User: The target is large ribosomal subunit protein bL25 from Thermotoga.

Target sequence: MVSLEVRLRTPKGKREAKRLRRRGEVPAVVYGPATDPIPVKIKRSLLEKVFHTITETTPIRLVIKDDEERTVSEKTVFLKMIQRDKVSEAIVHVDFYEPVKGHRMRINVPLKVVGKPVGVEKGGFLEVYHEEIPVETDPDRVPQEIEVDVSSLDLGDVIHARDLKLPEGVKCLLEDEEAVVSILVPKEVSIEEEEVEEEVAEPEVIKRKEEEEEE

Starting minibinder: HIHYYRVIPVGGPDDEELIRIARRLNEAQQERAEIIYRVRRAREEEGIPISEEDRRRIRELRREIFRLYEEGMEYSADNPNRFFRAMREVRRQ

Backbone model:
């Protein structure tokens, strides 16, 4: 489990938050259904290192320490929200969420495309509209990823949110008709490519195979 | 001003091998499309049938496109979205 060390802080307004950031620290908060907000701070270097290795579905062991370096508590959390300065892109604030078993939560789950679509060999382009799927589920049912099999997709085919196969207890928050993956059809070759494709296809010897198998 | 982001996996620097696979895939798709366009125009405008050389090249490129797709998917098995992002980037160039 990924670990992250943080320190308790006393929030004192915008000037204190700016001072923290200038010293290479990022203000953050830990909250949840059973957790009143706990203001903390994190070394920016440590946060940046961890941020590159996790997704929203990655549980984090948060080690909370006081001013005397004593461990006050350890919590299992998810990295819920990151705020960045639009100009500098520096992380300004982080939200950690401590889940409660039996209390449903909303979370974005990575989409994993599997399979080789038929339409790509015909010159189509696989387009992924949602690299993550927003879901609502119990914390202990959070999937690490949602697989979508594109093997049968031909030119112009679309997988919609309703077509996703979700684990039991996981509800997709996208509208049913929301497109998730498609095979885009190049305008200049879409219909006419299919015609040429038929003319250049190699003959199959399926009849010979079928006779052998029937024996 | 503050801009809110969801936590999304951020891979390391661009993977040179994955970009190479994506580029070769795009090039194979472009060559195949160009040949198909050319042979179709020749048939429609002049009645010229598809040559055996062009037939073989179209089939060869189809097989190469599948192979490159498989290679990219295997290379990015941990997160295939890296491959799809690489393909989008190459198409923009």

Expert: Nothing here has been measured: the structures and all effects on binding are a model's predictions.

User: What happens when the binder takes Y4H, I36F, F84M and R85H?

Expert: Predicted affinity decreases sharply, and the variant cannot be placed reliably on the target. In the starting binder, I36 in helix 1 rests against target E193 and V196. In helix 3, F84 covers the target's hydrophobic V113, L126 and V128, while R85 forms a salt bridge with E131. Loop residue Y4 only grazes target I82. Disturbing several contacts at once may be too much, but no single change can be blamed.

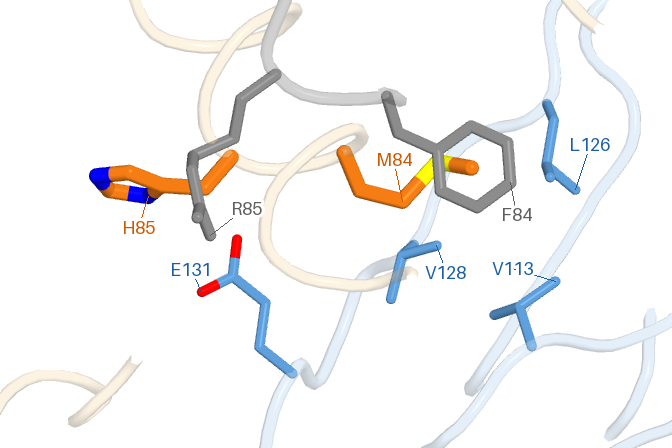
F84M and R85H beside target V113, L126, V128 and E131, with old side chains gray, new ones orange and target residues blue. Each close-up shows one of several predicted models, with close polar atoms joined by dashes; the text follows the consensus of the predictions, so the two can differ.

User: What about E70D with M73A, both in helix 2?

Expert: This pair underperforms the starting design in silico. Binder E70 forms a salt bridge with target K116, and M73 brushes target V113 and G115. Both replacements are shorter and might lose that reach, though the variant has no trustworthy placement in which to check.

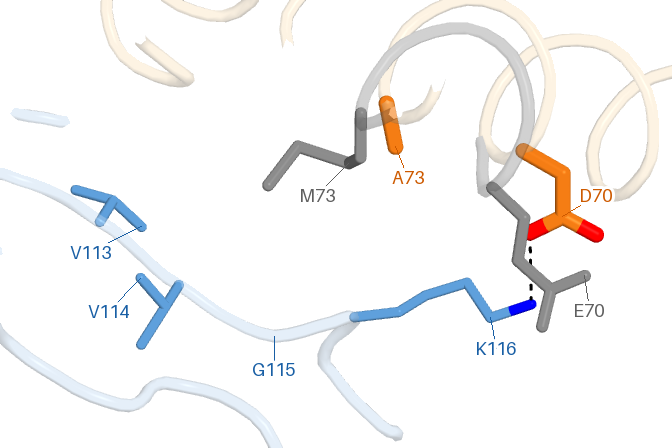
E70D and M73A near target V113, G115 and K116.

User: And Y69F alone?

Expert: Predicted affinity decreases, so the start remains the running best. Binder Y69, in helix 2, lies against target K116 and P117 and hydrogen-bonds to the backbone of G115. Phenylalanine keeps the ring but lacks the hydroxyl. The new binding geometry is uncertain, but so small a chemical difference suggests that this hydrogen bond helps anchor the helix.

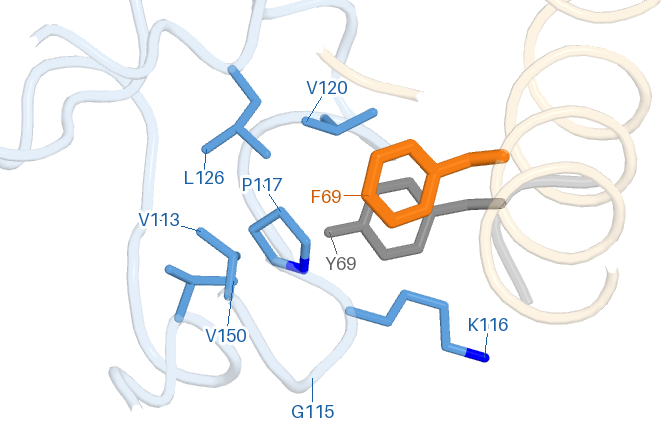
Y69F with target G115, K116 and P117.

User: How do V7L and F66E fare?

Expert: They outperform the start in silico, and both enter the running best. In the binder's first loop, L7 keeps valine's contacts with target T55, L79 and I82 but leaves E56. In helix 2, F66 leans on target K116 and E121, whereas E66 makes a salt bridge with K116. That pairing may outweigh the repulsion from nearby E121, although the leucine could also account for the gain.

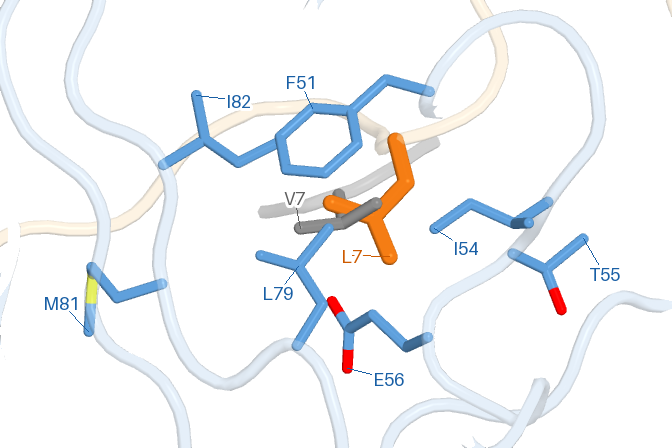
V7L among target T55, E56, L79 and I82.

User: What do M73L and F84W do?

Expert: Predicted affinity decreases relative to the running best. Binder L73 meets target K116, and W84 keeps target V113 and L126 but trades V128 for P117. The binder repositions, gaining contacts at its N-terminus while losing the bonds from its R32 and R62 to target E121. Tryptophan may be too bulky for this patch, though its effect cannot be separated from leucine's.

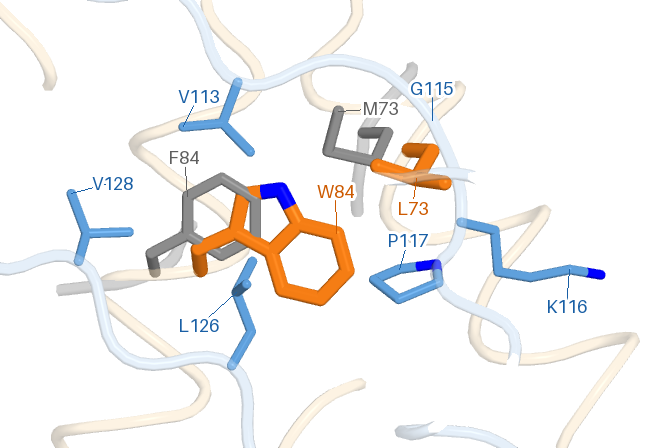
F84W and M73L around target V113, K116, P117, L126 and V128.

User: Next come Y5R, R32Y, A33L and E70T.

Expert: Predicted affinity increases, and all four are carried forward. In helix 1, R32 bonds to target E197 and the backbone of E121. Y32 instead lies along target K122 and G123 and hydrogen-bonds to E197. L33 reaches target G123, P186 and V189, where alanine makes no lasting contact. Binder position 5 stays marginal, and the salt bridges from binder E70 to target K116 and binder R62 to target E121 disappear. Broader nonpolar packing by helix 1 plausibly more than compensates.

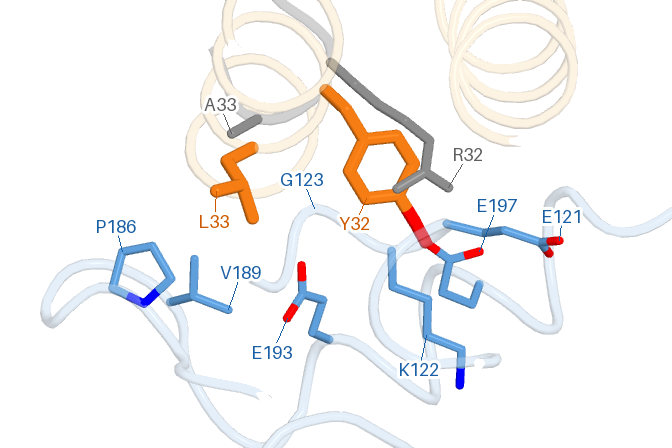
R32Y and A33L near target K122, G123, P186, V189 and E197.

User: What is the effect of Y37E, E44R and M87Q?

Expert: This variant outperforms in silico and becomes the running best. Binder E44 sits near the like-charged target E192, and arginine removes that repulsion without forming a stable contact in this model. E37 has less contact with target E188 than tyrosine does, and binder position 87 stays off the interface. Charge relief is a reasonable guess, but no new contact explains the gain.

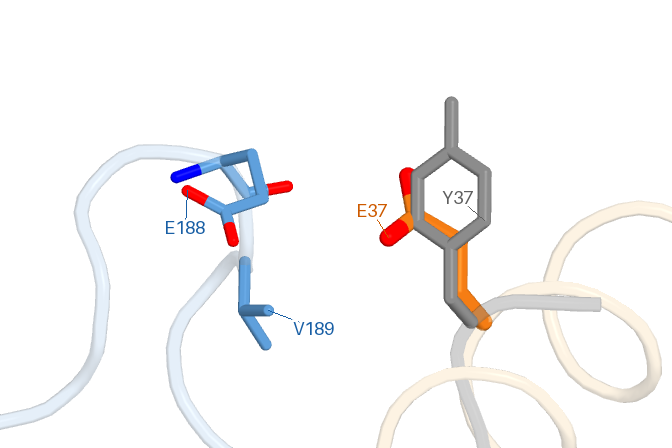
Y37E beside target E188 and V189.

User: Suppose the binder gets I36V, E37R, Y69F and D78E.

Expert: It underperforms the running best in silico and sits differently on the target. Binder R37 and E78 gain salt bridges with target E188 and K112 respectively, though E78 also approaches target E145. Meanwhile V36 loses target V196, binder I50 and I58 lose their packing nearby, and F69 keeps its ring contacts without the bond to target G115. The new charge pairs apparently cannot cover these losses, which fits the result for Y69F alone.

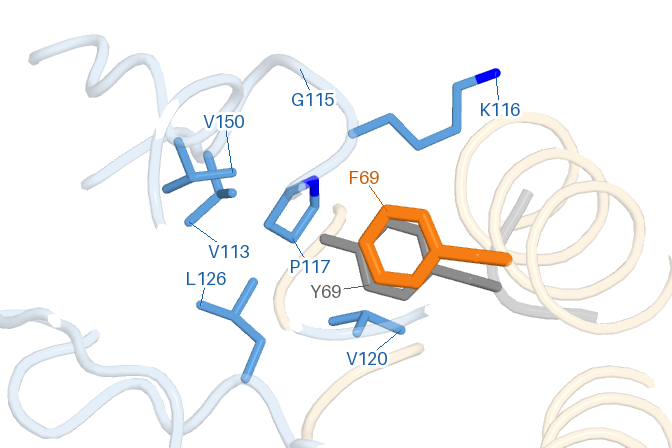
Y69F against target G115, K116, P117 and V120.

User: How about I2A and E52A?

Expert: Predicted affinity is essentially unchanged, and neither is kept. Binder I2, near the N-terminus, and E52, in helix 2, have no persistent target contact, so there is little to lose. A2 only skims target R84.

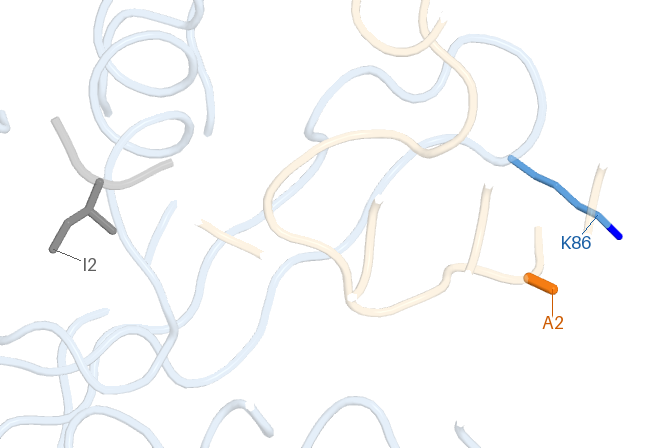
I2A near target K86, with the old binder overlaid on the new pose.

User: And I50G by itself?

Expert: It performs about level with the running best in silico and is not adopted. Binder I50, in the loop between helices 1 and 2, touches target V196 and E199. Glycine gives up most of this, but binder V39 and R55 pick up contacts with those residues, which may explain the tolerance.

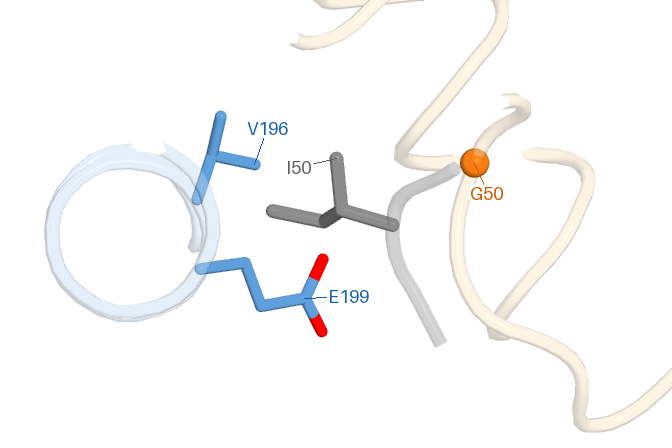
I50G next to target V196 and E199.

User: What comes of P9E with E52I?

Expert: Predicted affinity decreases. Binder P9 rests against target E89, while E9 makes no regular contact and position 52 stays away from the target. The backbone hydrogen bond between binder L7 and target R84 also goes. Proline's rigidity may help hold this loop in place, or the new glutamate may be repelled by E89, but E52I could contribute too.

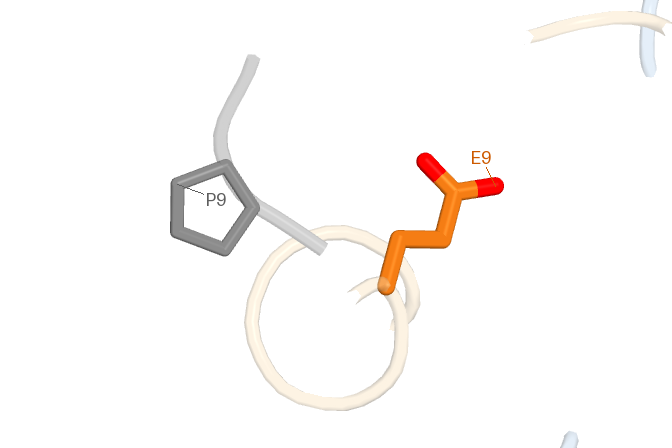
P9E, with the old binder overlaid on the new pose and no target residue close enough to draw.

User: What about L7S, Y32Q, Y69I and A77E?

Expert: The variant underperforms by a wide margin in silico, with no dependable binding arrangement. It removes binder L7's packing against target I82, Y32's ring against K122, and Y69's ring and hydroxyl at G115, K116, P117 and V120. Binder A77 is only peripheral, near target K112. Weakening separate anchors together probably explains the drop, though their shares are unknown.

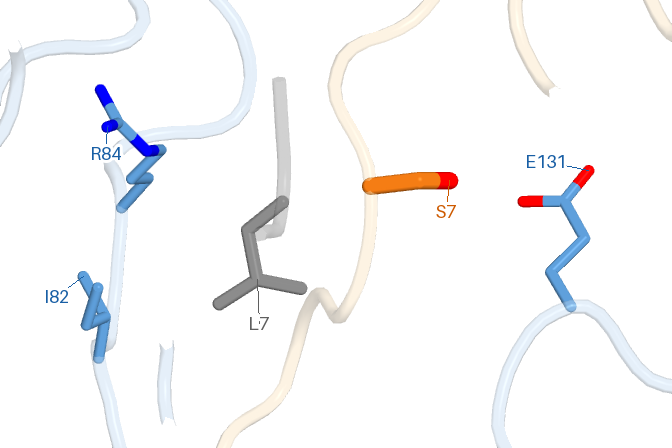
L7S near target I82, R84 and E131, with the variant overlaid on the earlier design's pose.

User: How do Y4N, R5Q and D78G compare?

Expert: Predicted affinity holds about steady, so the running best stands. Binder Q5 gains a backbone-to-backbone hydrogen bond with target I82 and touches R84, while N4 and G78 make only glancing contacts. These loop positions seem permissive, and the added bond brings no evident net benefit.

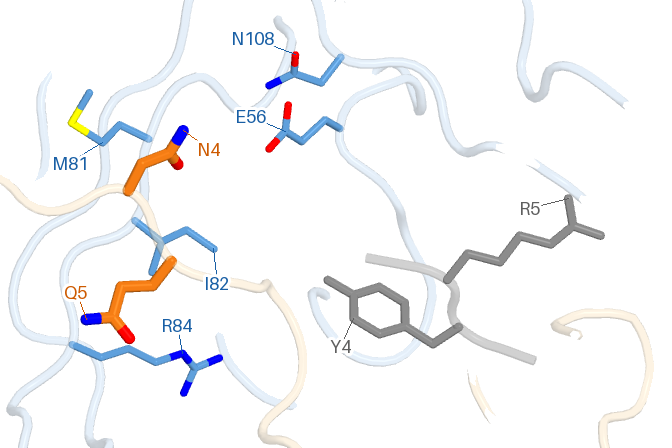
R5Q and Y4N near target M81, I82, R84 and N108, with the old binder overlaid on the new pose.

User: And R6N, R43H and N81H?

Expert: Together they underperform in silico. Binder N6 settles against target I82, and H81 in helix 3 keeps asparagine's hydrogen bond to the target L111 backbone while adding one to E131. However, H43 in helix 1 loses arginine's salt bridge with target E199, as might be expected of a shorter, mostly neutral side chain. The binder also moves, and its L7 loses the backbone bond to target R84. Those losses may outweigh the gains.

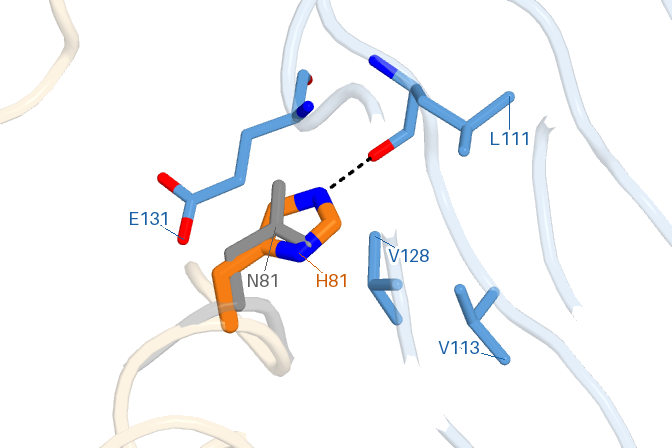
N81H with target L111, V113, V128 and E131.

User: What does Q29A do?

Expert: Predicted affinity increases, making this the running best. Binder Q29, in helix 1, hydrogen-bonds to the backbone of target V120 and G124. Alanine gives up those bonds and keeps only the contact with G123, so the contacts alone do not explain the gain. Alanine favors helices, and it may fit against this glycine-rich turn without the cost of burying and ordering a polar side chain.

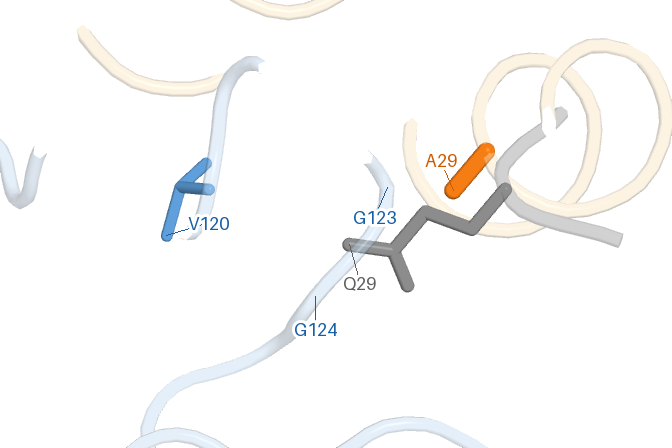
Q29A facing target V120, G123 and G124.

User: What happens with Y4W, L33V, R40Y and R43K?

Expert: Predicted affinity decreases, and none is retained. Binder W4 loses tyrosine's contacts with target E56 and E132, and V33 trades target P186 for K187 and V189. Y40 lies against target S190, E192 and V196 but forfeits arginine's salt bridge with E193, while K43 pairs with target E195 and E199. Losing a positive charge beside this acidic helix may hurt, but no change is tested alone.

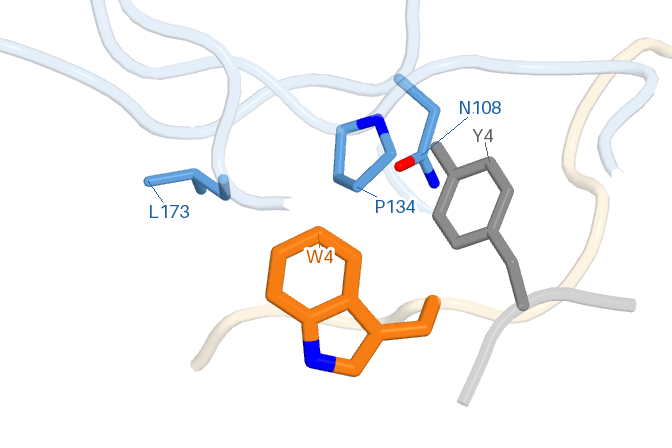
Y4W near target N108, P134 and L173, with the old binder overlaid on the new pose.

User: Which design is best overall, and what does this target want?

Expert: The best is the Q29A variant, which also carries Y5R, V7L, R32Y, A33L, Y37E, E44R, F66E, E70T and M87Q. It far outperforms the start in silico, and its interface is modelled with confidence.

Final sequence: HIHYRRLIPVGGPDDEELIRIARRLNEAAQEYLEIIERVRRARREEGIPISEEDRRRIRELRREIERLYTEGMEYSADNPNRFFRAQREVRRQ

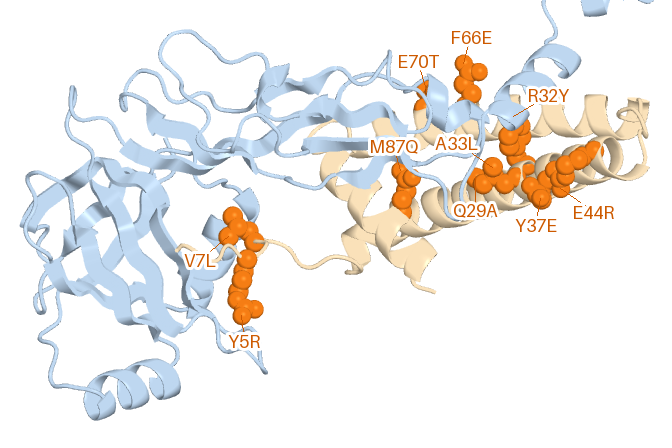
The whole final complex, with the target pale blue, the binder pale orange and side chains that differ from the start as orange spheres.

The predictions favor a binder that grips the target from V113 to V128. Single changes give the clearest evidence: tyrosine at binder position 69, bonding to the target G115 backbone, and a small alanine at 29, facing G123. Grouped changes support binder Y32 and L33 over target K122, G123 and P186, E66 paired with K116, and F84 on V113, L126 and V128. In the first loop, hydrophobic L7 meets target F51, I54 and T55.

Around these, the final model matches acidic target residues with arginines: binder R40, R43, R44 and R63 pair with target E193, E199, E192 and E202, R85 with E131, and R88 and R91 with E127. Binder I36 and I58 supply nonpolar contacts with target V196 and V200, while positions 2 and 50 appear forgiving.

The predictions argue against removing the Y69 hydroxyl and, less firmly, against resizing I36 or F84, replacing P9, or giving up positive charge beside the acidic helix. They also discourage adding hydrogen bonds or salt bridges at the expense of the binder's overall fit.